The target is an acyltransferase.

Target sequence: MRSLNQLIRVQRVLVAIKRAYYTRFWGMDIHPTCVFSLSARFDKTHPKGVHVGAETYIAFDVAILAHDMTRVLQCHTRIGNRCFIGARSIILPGVEIGDGCVIGSGSVVTKSIPAGSIAAGNPATVLRSNIEVGPFGRFTALVDETLRRERDATLQDRTEA

Starting minibinder sequence: DEKDEPMEEFYKVYGSSVMSREDFEIVASLLRSGKITPDDFFDLLLDKDLSRAFLEQYEEENQ

Co-folded model of the target and the binder:
């Protein structure tokens, strides 16, 4: 198990290095607390149009686009704080995703998403509003209940051992 | 059935795009036993490459 936990720690280091590469070399606006998959793609054609907030998770094969050749105008694509961007989603140029949003896997986000929303689909539509999520887009009630049940199961095993 | 309902919802929301249900059960059992932290658990659910590497190494160590 120690080697397996070291794999996760190595991954965190690699993410930090890649974040520095994107922010320092490419000039992208990515908050230091943003966590993303190494396979996530940030638009290198207009990197100053890439904005990602604090405590946001970006899952694998997500594409964040900030260049729109048909519009020519500066496309500033913004993902807010405390968001979860599901795997393989595509965030189109100029979209603004508000704070505390959860974007379902495989979504194509063509329009801005209000804060506190769950959105999914291609094109993505708001499925639920006024949700409350914690850091990294974690549903507070669901996460707390799941972790409580896992902890209770662990305590039960200890008392019988 | 009912005793797995919260975990099923959790898998559906966070894990189903990253790993199989079978692999999710492995990772959840590691969280349950305290061998990984909640932050580690979520990182595995967000990154397919990390989760694949982790699970392959887990299988090698537990053959």
């Amino acid at each position: 198990m120690r080697s397996l936990n070291q794999l996760i720690r190595v991954q965190r280091v690699l993410v930090a290095i890649k974040r520095a590469y994107y922010t320092r070399f490419w000039g992208m606006d990515i908050h230091p607390t943003c966590v993303f998959s190494l396979s996530a793609r940030f638009d290198k054609t207009h990197p100053k149009g890439v904005h990602v907030g604090a405590e946001t998770y970006i899952a694998f094969d997500v594409a964040i686009l900030a260049h729109d050749m048909t519009r020519v105008l500066q496309c500033h694509t913004r993902i807010g704080n405390r968001c979860f961007i599901g795997a393989r989603s595509i965030i189109l140029p100029g979209v603004e995703i508000g704070d505390g949003c959860v974007i379902g896997s495989g979504s194509v986000v063509t329009k801005s998403i209000p804060a506190g929303s769950i959105a999914a689909g291609n094109p993505a539509t708001v499925l639920r509003s006024n949700i409350e999520v914690g850091p990294f887009g974690r549903f507070t009630a669901l996460v707390d209940e799941t972790l409580r049940r896992e902890r209770d199961a662990t305590l039960q095993d200890r008392t019988e051992a | 059935d009912e005793k797995d309902e919260p975990m099923e919802e959790f898998y559906k929301v966070y894990g189903s795009s990253v790993m199989s249900r079978e692999d999710f059960e492995i990772v959840a059992s590691l969280l349950r036993s305290g061998k990984i932290t909640p932050d580690d658990f979520f990182d595995l659910l967000l990154d397919k490459d990390l989760s694949r590497a982790f699970l392959e190494q887990y299988e090698e160590e537990n053959q």

All structures and binding changes described here are computational predictions, not experimental observations.

What does K35E, a charge reversal in a loop of the binder, do to the starting design?

Prediction: Binding is expected to stay about the same. The starting design cannot be placed reliably on the target, and in the variant E35 makes no lasting contact, so its charge may have little to act on. The substitution is not kept.

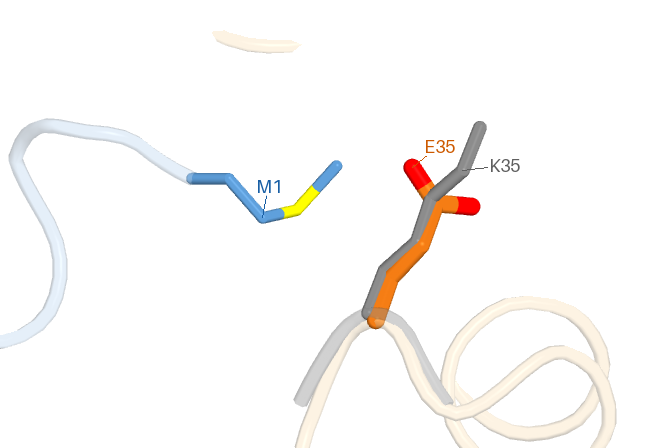
K35E near target M1, with the old binder overlaid on the new pose, the old side chain gray, the new one orange and target residues blue. The close-ups each come from a single predicted structure, whose polar contacts are dashed; only those that persist from model to model count as bonds in the text.

How does the design respond to K48T, in the binder's fourth helix?

Prediction: The modelled interaction is essentially unchanged. A long, positive side chain becomes short and neutral, but neither version settles into a dependable pose, leaving no contacts to compare. K48 stays.

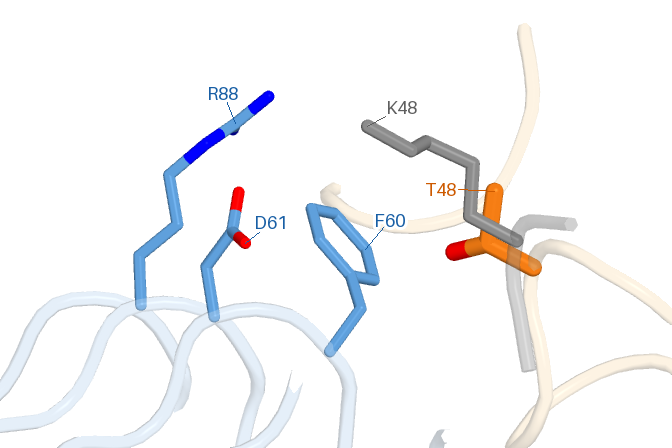
K48T, shown with target F60, D61 and R88.

What about R32N, in the binder's second helix?

Prediction: This design is predicted to bind more weakly. Its placement is as uncertain as before, so contacts cannot explain why, although asparagine generally suits a helix less well than arginine. The starting sequence remains the best design so far.

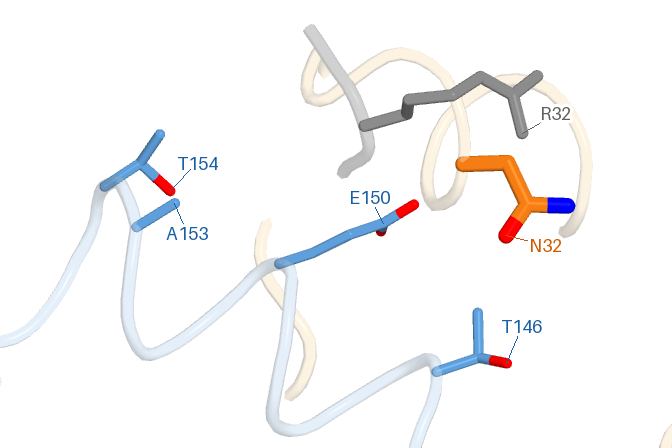
R32N, with target T146, E150, A153 and T154.

What happens when P6I, in the binder's first helix, is paired with D40Q in its third?

Prediction: Computed binding hardly changes. I6 only grazes target L142 and T146, while Q40 rests against target L4 and hydrogen bonds to target N5. The pairing cannot tell us whether both substitutions are neutral or one offsets the other, and this design is set aside.

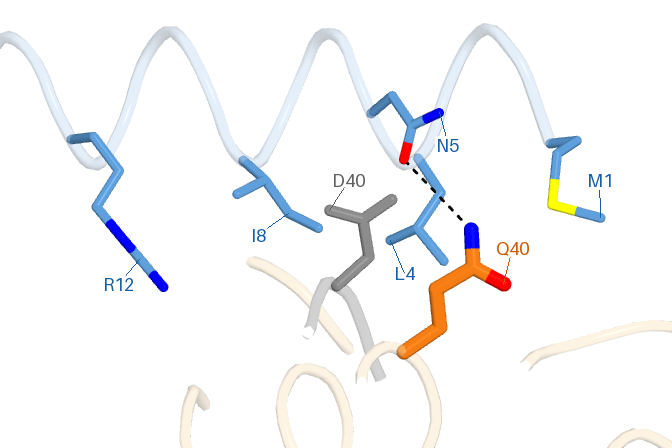
D40Q, with target M1, L4, N5, I8 and R12.

What follows from V18H, in the loop after the binder's first helix?

Prediction: The substitution is predicted to improve binding. The valine version has no reliable placement, whereas H18 lies against target F60. Histidine's flat ring plausibly makes a good partner for that aromatic side chain. This becomes the best design so far.

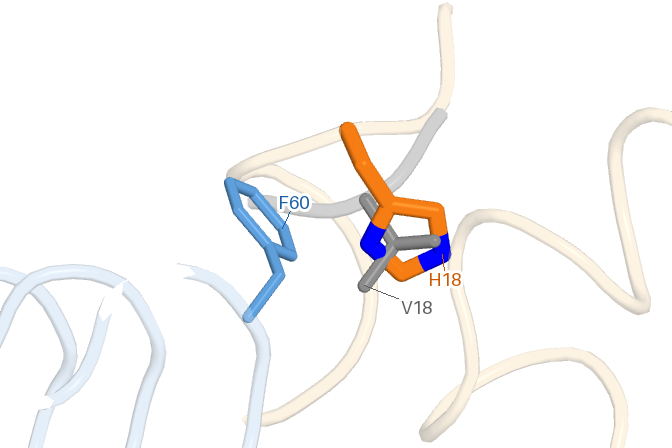
V18H beside target F60.

With H18 in place, what does D40Q do on its own?

Prediction: The modelled interaction gets stronger. Binder D40 already touches target L4; glutamine preserves that contact and adds a hydrogen bond to target N5. Its longer reach and neutral amide probably suit this partly nonpolar, partly polar spot. The earlier design with D40Q also had P6I and lacked H18, and either difference could account for the contrast. The best design so far now carries V18H and D40Q.

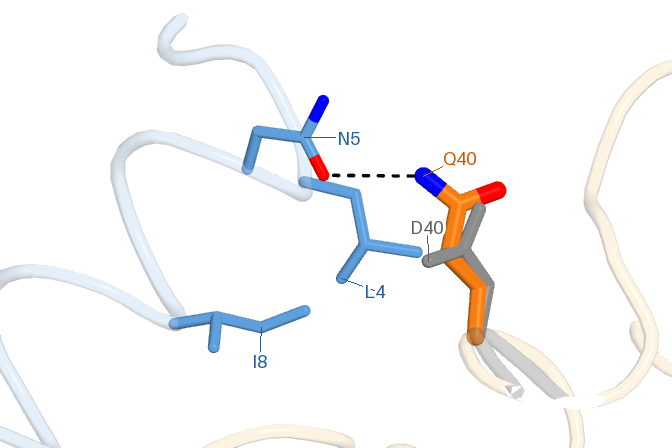
D40Q, with target L4, N5 and I8.

How does the binder fare with both L50V and F54I in its fourth helix?

Prediction: It is predicted to bind much more weakly. Binder L50 meets target L4, L7 and I8, but the shorter valine no longer reaches L4. I54 still touches target L4 and L7, as F54 does. Other contacts rearrange, with binder D47 losing its hydrogen bond to target Y57 and the backbone of binder S17 gaining one to target R88. Smaller, beta-branched residues may fill this hydrophobic patch poorly, though neither substitution can be singled out. Both are dropped.

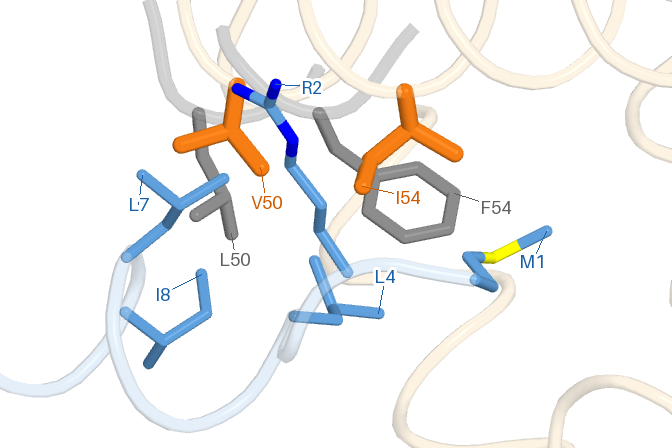
L50V and F54I, with target M1, R2, L4, L7 and I8.

What is the effect of F42Y, which adds a hydroxyl to a ring in the binder's third helix?

Prediction: F42Y is predicted to impair binding. Binder F42 nestles among target R138, F139, T140 and V143. Tyrosine gives up the T140 contact and hydrogen bonds to the backbone of target F139. That bond may not repay the cost of taking a polar hydroxyl out of water. F42 is retained.

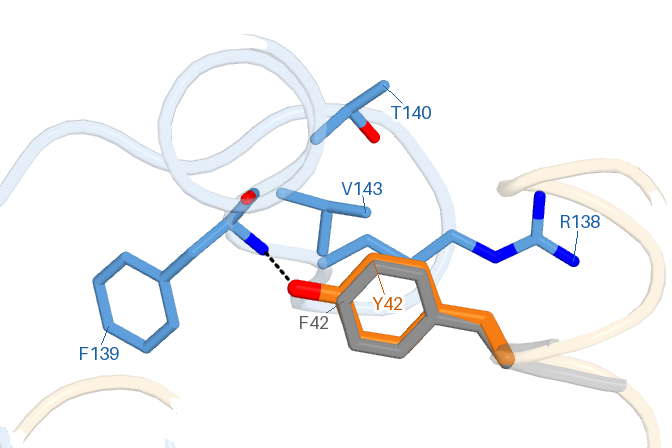
F42Y among target R138, F139, T140 and V143.

What does L50M do in the binder's fourth helix?

Prediction: The modelled interaction gets weaker. Methionine keeps leucine's contacts with target L4, L7 and I8 and extends to Q11. Elsewhere, binder L31 picks up target V143, but binder F54 loses target L7 and binder D47 no longer lies against target Y57. The longer, more flexible chain may unsettle its neighbours, and L50 stays.

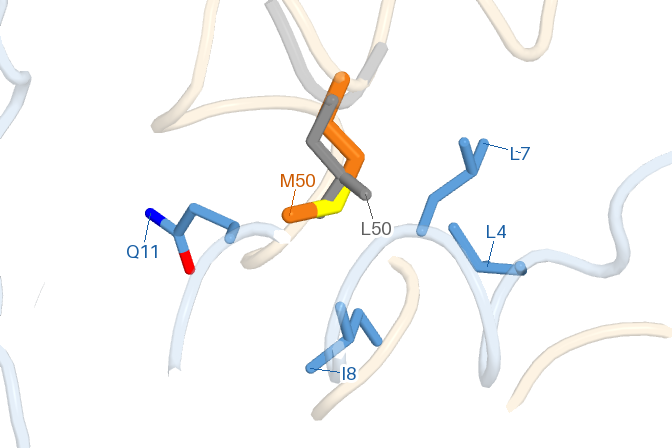
L50M, with target L4, L7, I8 and Q11.

And what of L50G, at the same position?

Prediction: Much weaker binding is expected. Where leucine sits against target L4, L7 and I8, glycine has no side chain to offer, and the complex can no longer be modelled with confidence. Lost hydrophobic contact and a floppier helix are both likely causes. Leucine is kept.

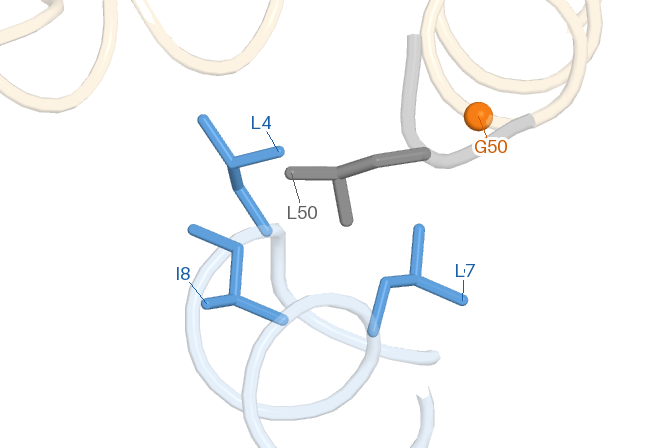
L50G, with target L4, L7 and I8.

What comes of combining K3R, in the binder's opening loop, with P6F in its first helix?

Prediction: The pair is predicted to impair binding greatly. Binder K3 has no stable partner, while R3 reaches target E150; F6 touches target L142 and T146, just as proline does. Binder F10 gains target F139, but packing is lost between binder F41 and target V143, and between binder D47 and target Y57. These shifts do not reveal which substitution is responsible, and neither is carried forward.

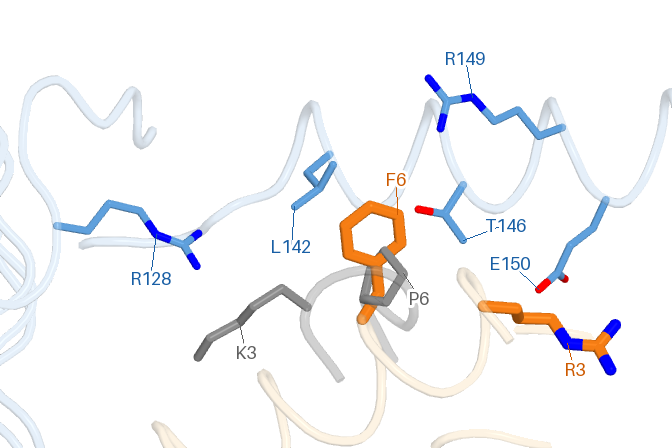
P6F and K3R, with target R128, L142, T146, R149 and E150.

How do V13A and L31V, in the binder's first and second helices, affect the design?

Prediction: The modelled interaction gets far weaker. Binder V13 lightly brushes target F84, V102 and S105, and binder L31 leans on target L147; neither smaller replacement holds a contact. The salt bridge from binder E9 to target R128 also disappears, as does the packing of binder Y14 against target F139. Reduced hydrophobic reach is a reasonable explanation, with each substitution's share unknown. Both are discarded.

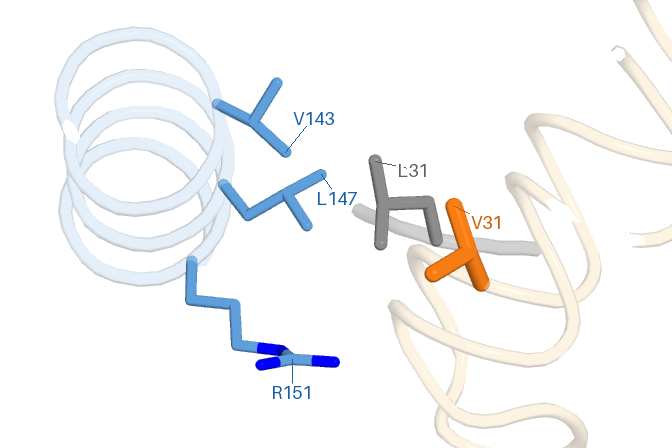
L31V, with target V143, L147 and R151.

Back in the binder's third helix, what does F42I do?

Prediction: This design is predicted to bind far more weakly. The fit of phenylalanine against target R138, F139, T140 and V143 gives way to an uncertain pose. Since isoleucine is also hydrophobic, the site appears to need the breadth of an aromatic ring. F42 remains.

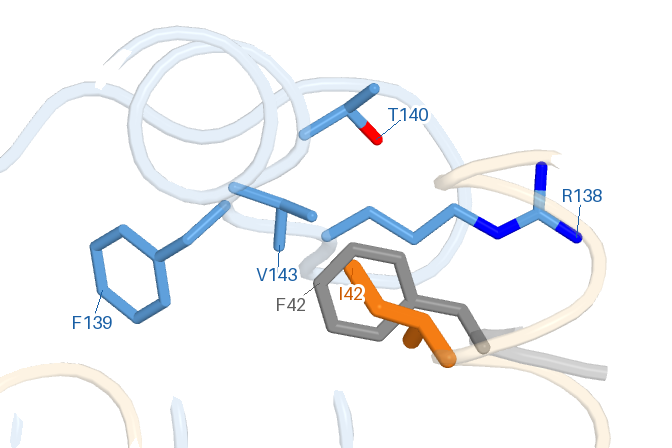
F42I, with target R138, F139, T140 and V143.

What about K3L alone, in the binder's opening loop?

Prediction: Computed binding weakens sharply. Neither lysine nor leucine engages the target consistently, and the contact that disappears, binder A53 with target L7, is far along the chain. The contacts do not explain so large an effect. K3 is kept.

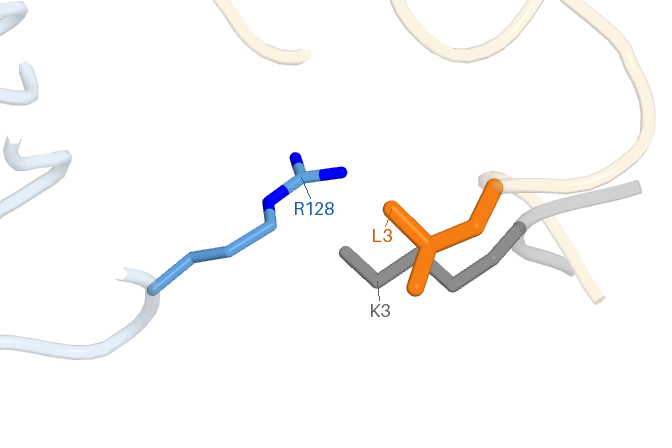
K3L, shown with target R128.

How does R32P play out in the binder's second helix?

Prediction: It is predicted to impair binding severely. In the best design so far, R32 forms a salt bridge with target E150; with proline, no trustworthy pose emerges. Proline removes the charge and also lacks the backbone hydrogen-bond donor that a helix uses, so distortion may be the larger problem. Arginine stays.

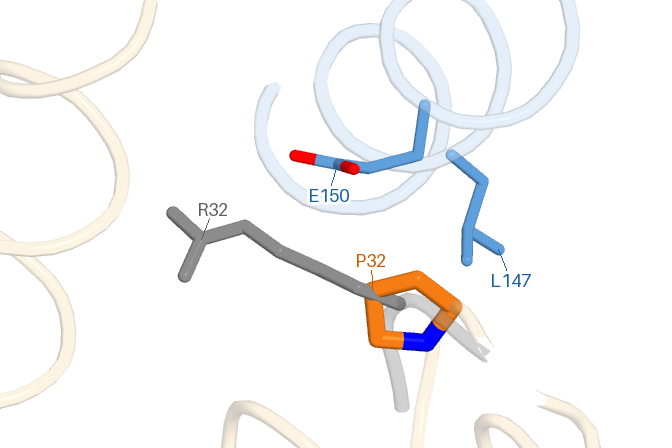
R32P, with target L147 and E150.

What happens with F42W, in the binder's third helix?

Prediction: The modelled interaction is about as strong as before. Tryptophan keeps target R138, F139 and V143 but not T140. Tyrosine loses that same contact, which suggests that its penalty comes from the hydroxyl instead. The larger ring is tolerated without a clear gain, so F42 is retained.

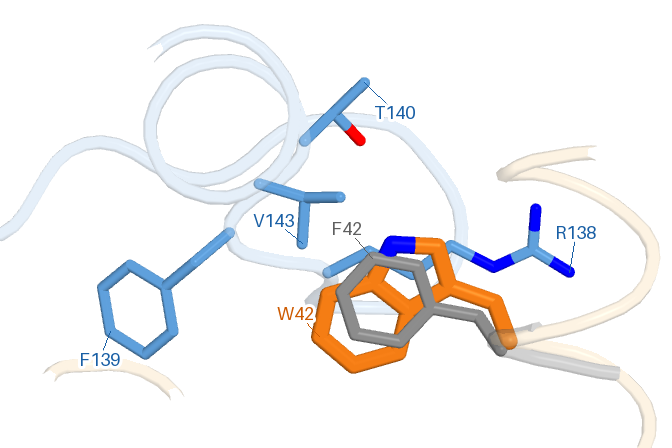
F42W among target R138, F139, T140 and V143.

What results from F10L in the binder's first helix together with Q57T in its fourth?

Prediction: The design is predicted to bind more tightly. Binder F10 touches target L142 and V143, whereas L10 keeps only L142. Binder Q57 contacts target M1 and hydrogen bonds to the backbone of target R2, while T57 simply rests against R2.

Nearby, binder P6 shifts from target T146 to R149, and binder E9 and V13 gain target L142 and F139, respectively. Binder R32 loses its salt bridge to target E150, and binder L50 loses target L4. Perhaps the first helix seats better, but neither substitution can take the credit alone. Both are kept.

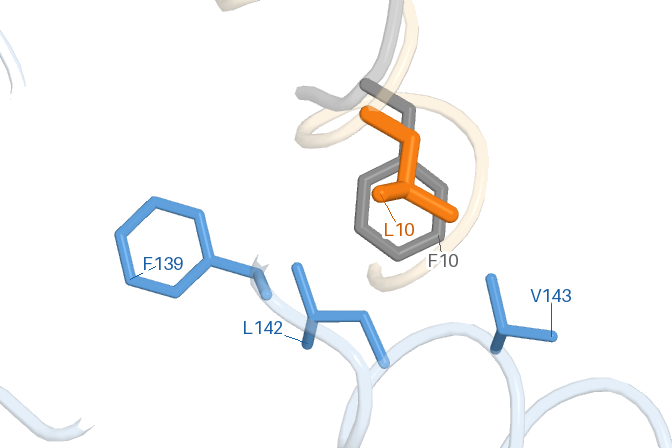
F10L, with target F139, L142 and V143.

The best design overall combines F10L, V18H, D40Q and Q57T. It is predicted to bind far more tightly than the starting design, with a confidently modelled interface.

Final sequence: DEKDEPMEELYKVYGSSHMSREDFEIVASLLRSGKITPDQFFDLLLDKDLSRAFLETYEEENQ

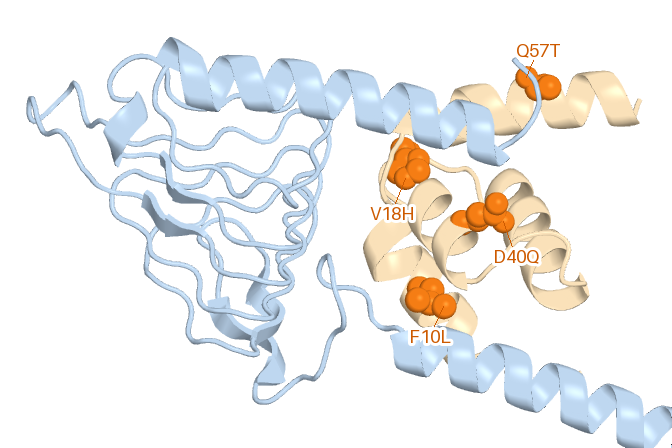
The whole final complex, with the target pale blue, the binder pale orange and side chains that differ from the start as orange spheres.

So what does this target want from a binder? The predictions favor histidine at binder position 18, against target F60, and glutamine at 40, beside target L4 and N5. At binder position 42 they favor a broad, largely nonpolar ring, phenylalanine or tryptophan, near target R138 and V143. At 50 they favor leucine, which joins binder F54 in covering the hydrophobic patch of target L4, L7 and I8. Binder L10 and T57 are supported only as a pair.

Around these positions, the modelled interface sets binder Y14 against target F84 and F139, and binder L31 against target V143 and L147. Acidic binder residues E9, D39, D43 and E61 pair with target arginines, although no design tests them directly.

The predictions argue against tyrosine or isoleucine at binder position 42, glycine or methionine at 50, asparagine or proline at 32, and shrinking the hydrophobic pairs at 13 and 31 or at 50 and 54. They also favor leaving binder K3 alone, even though it has no steady partner on the target.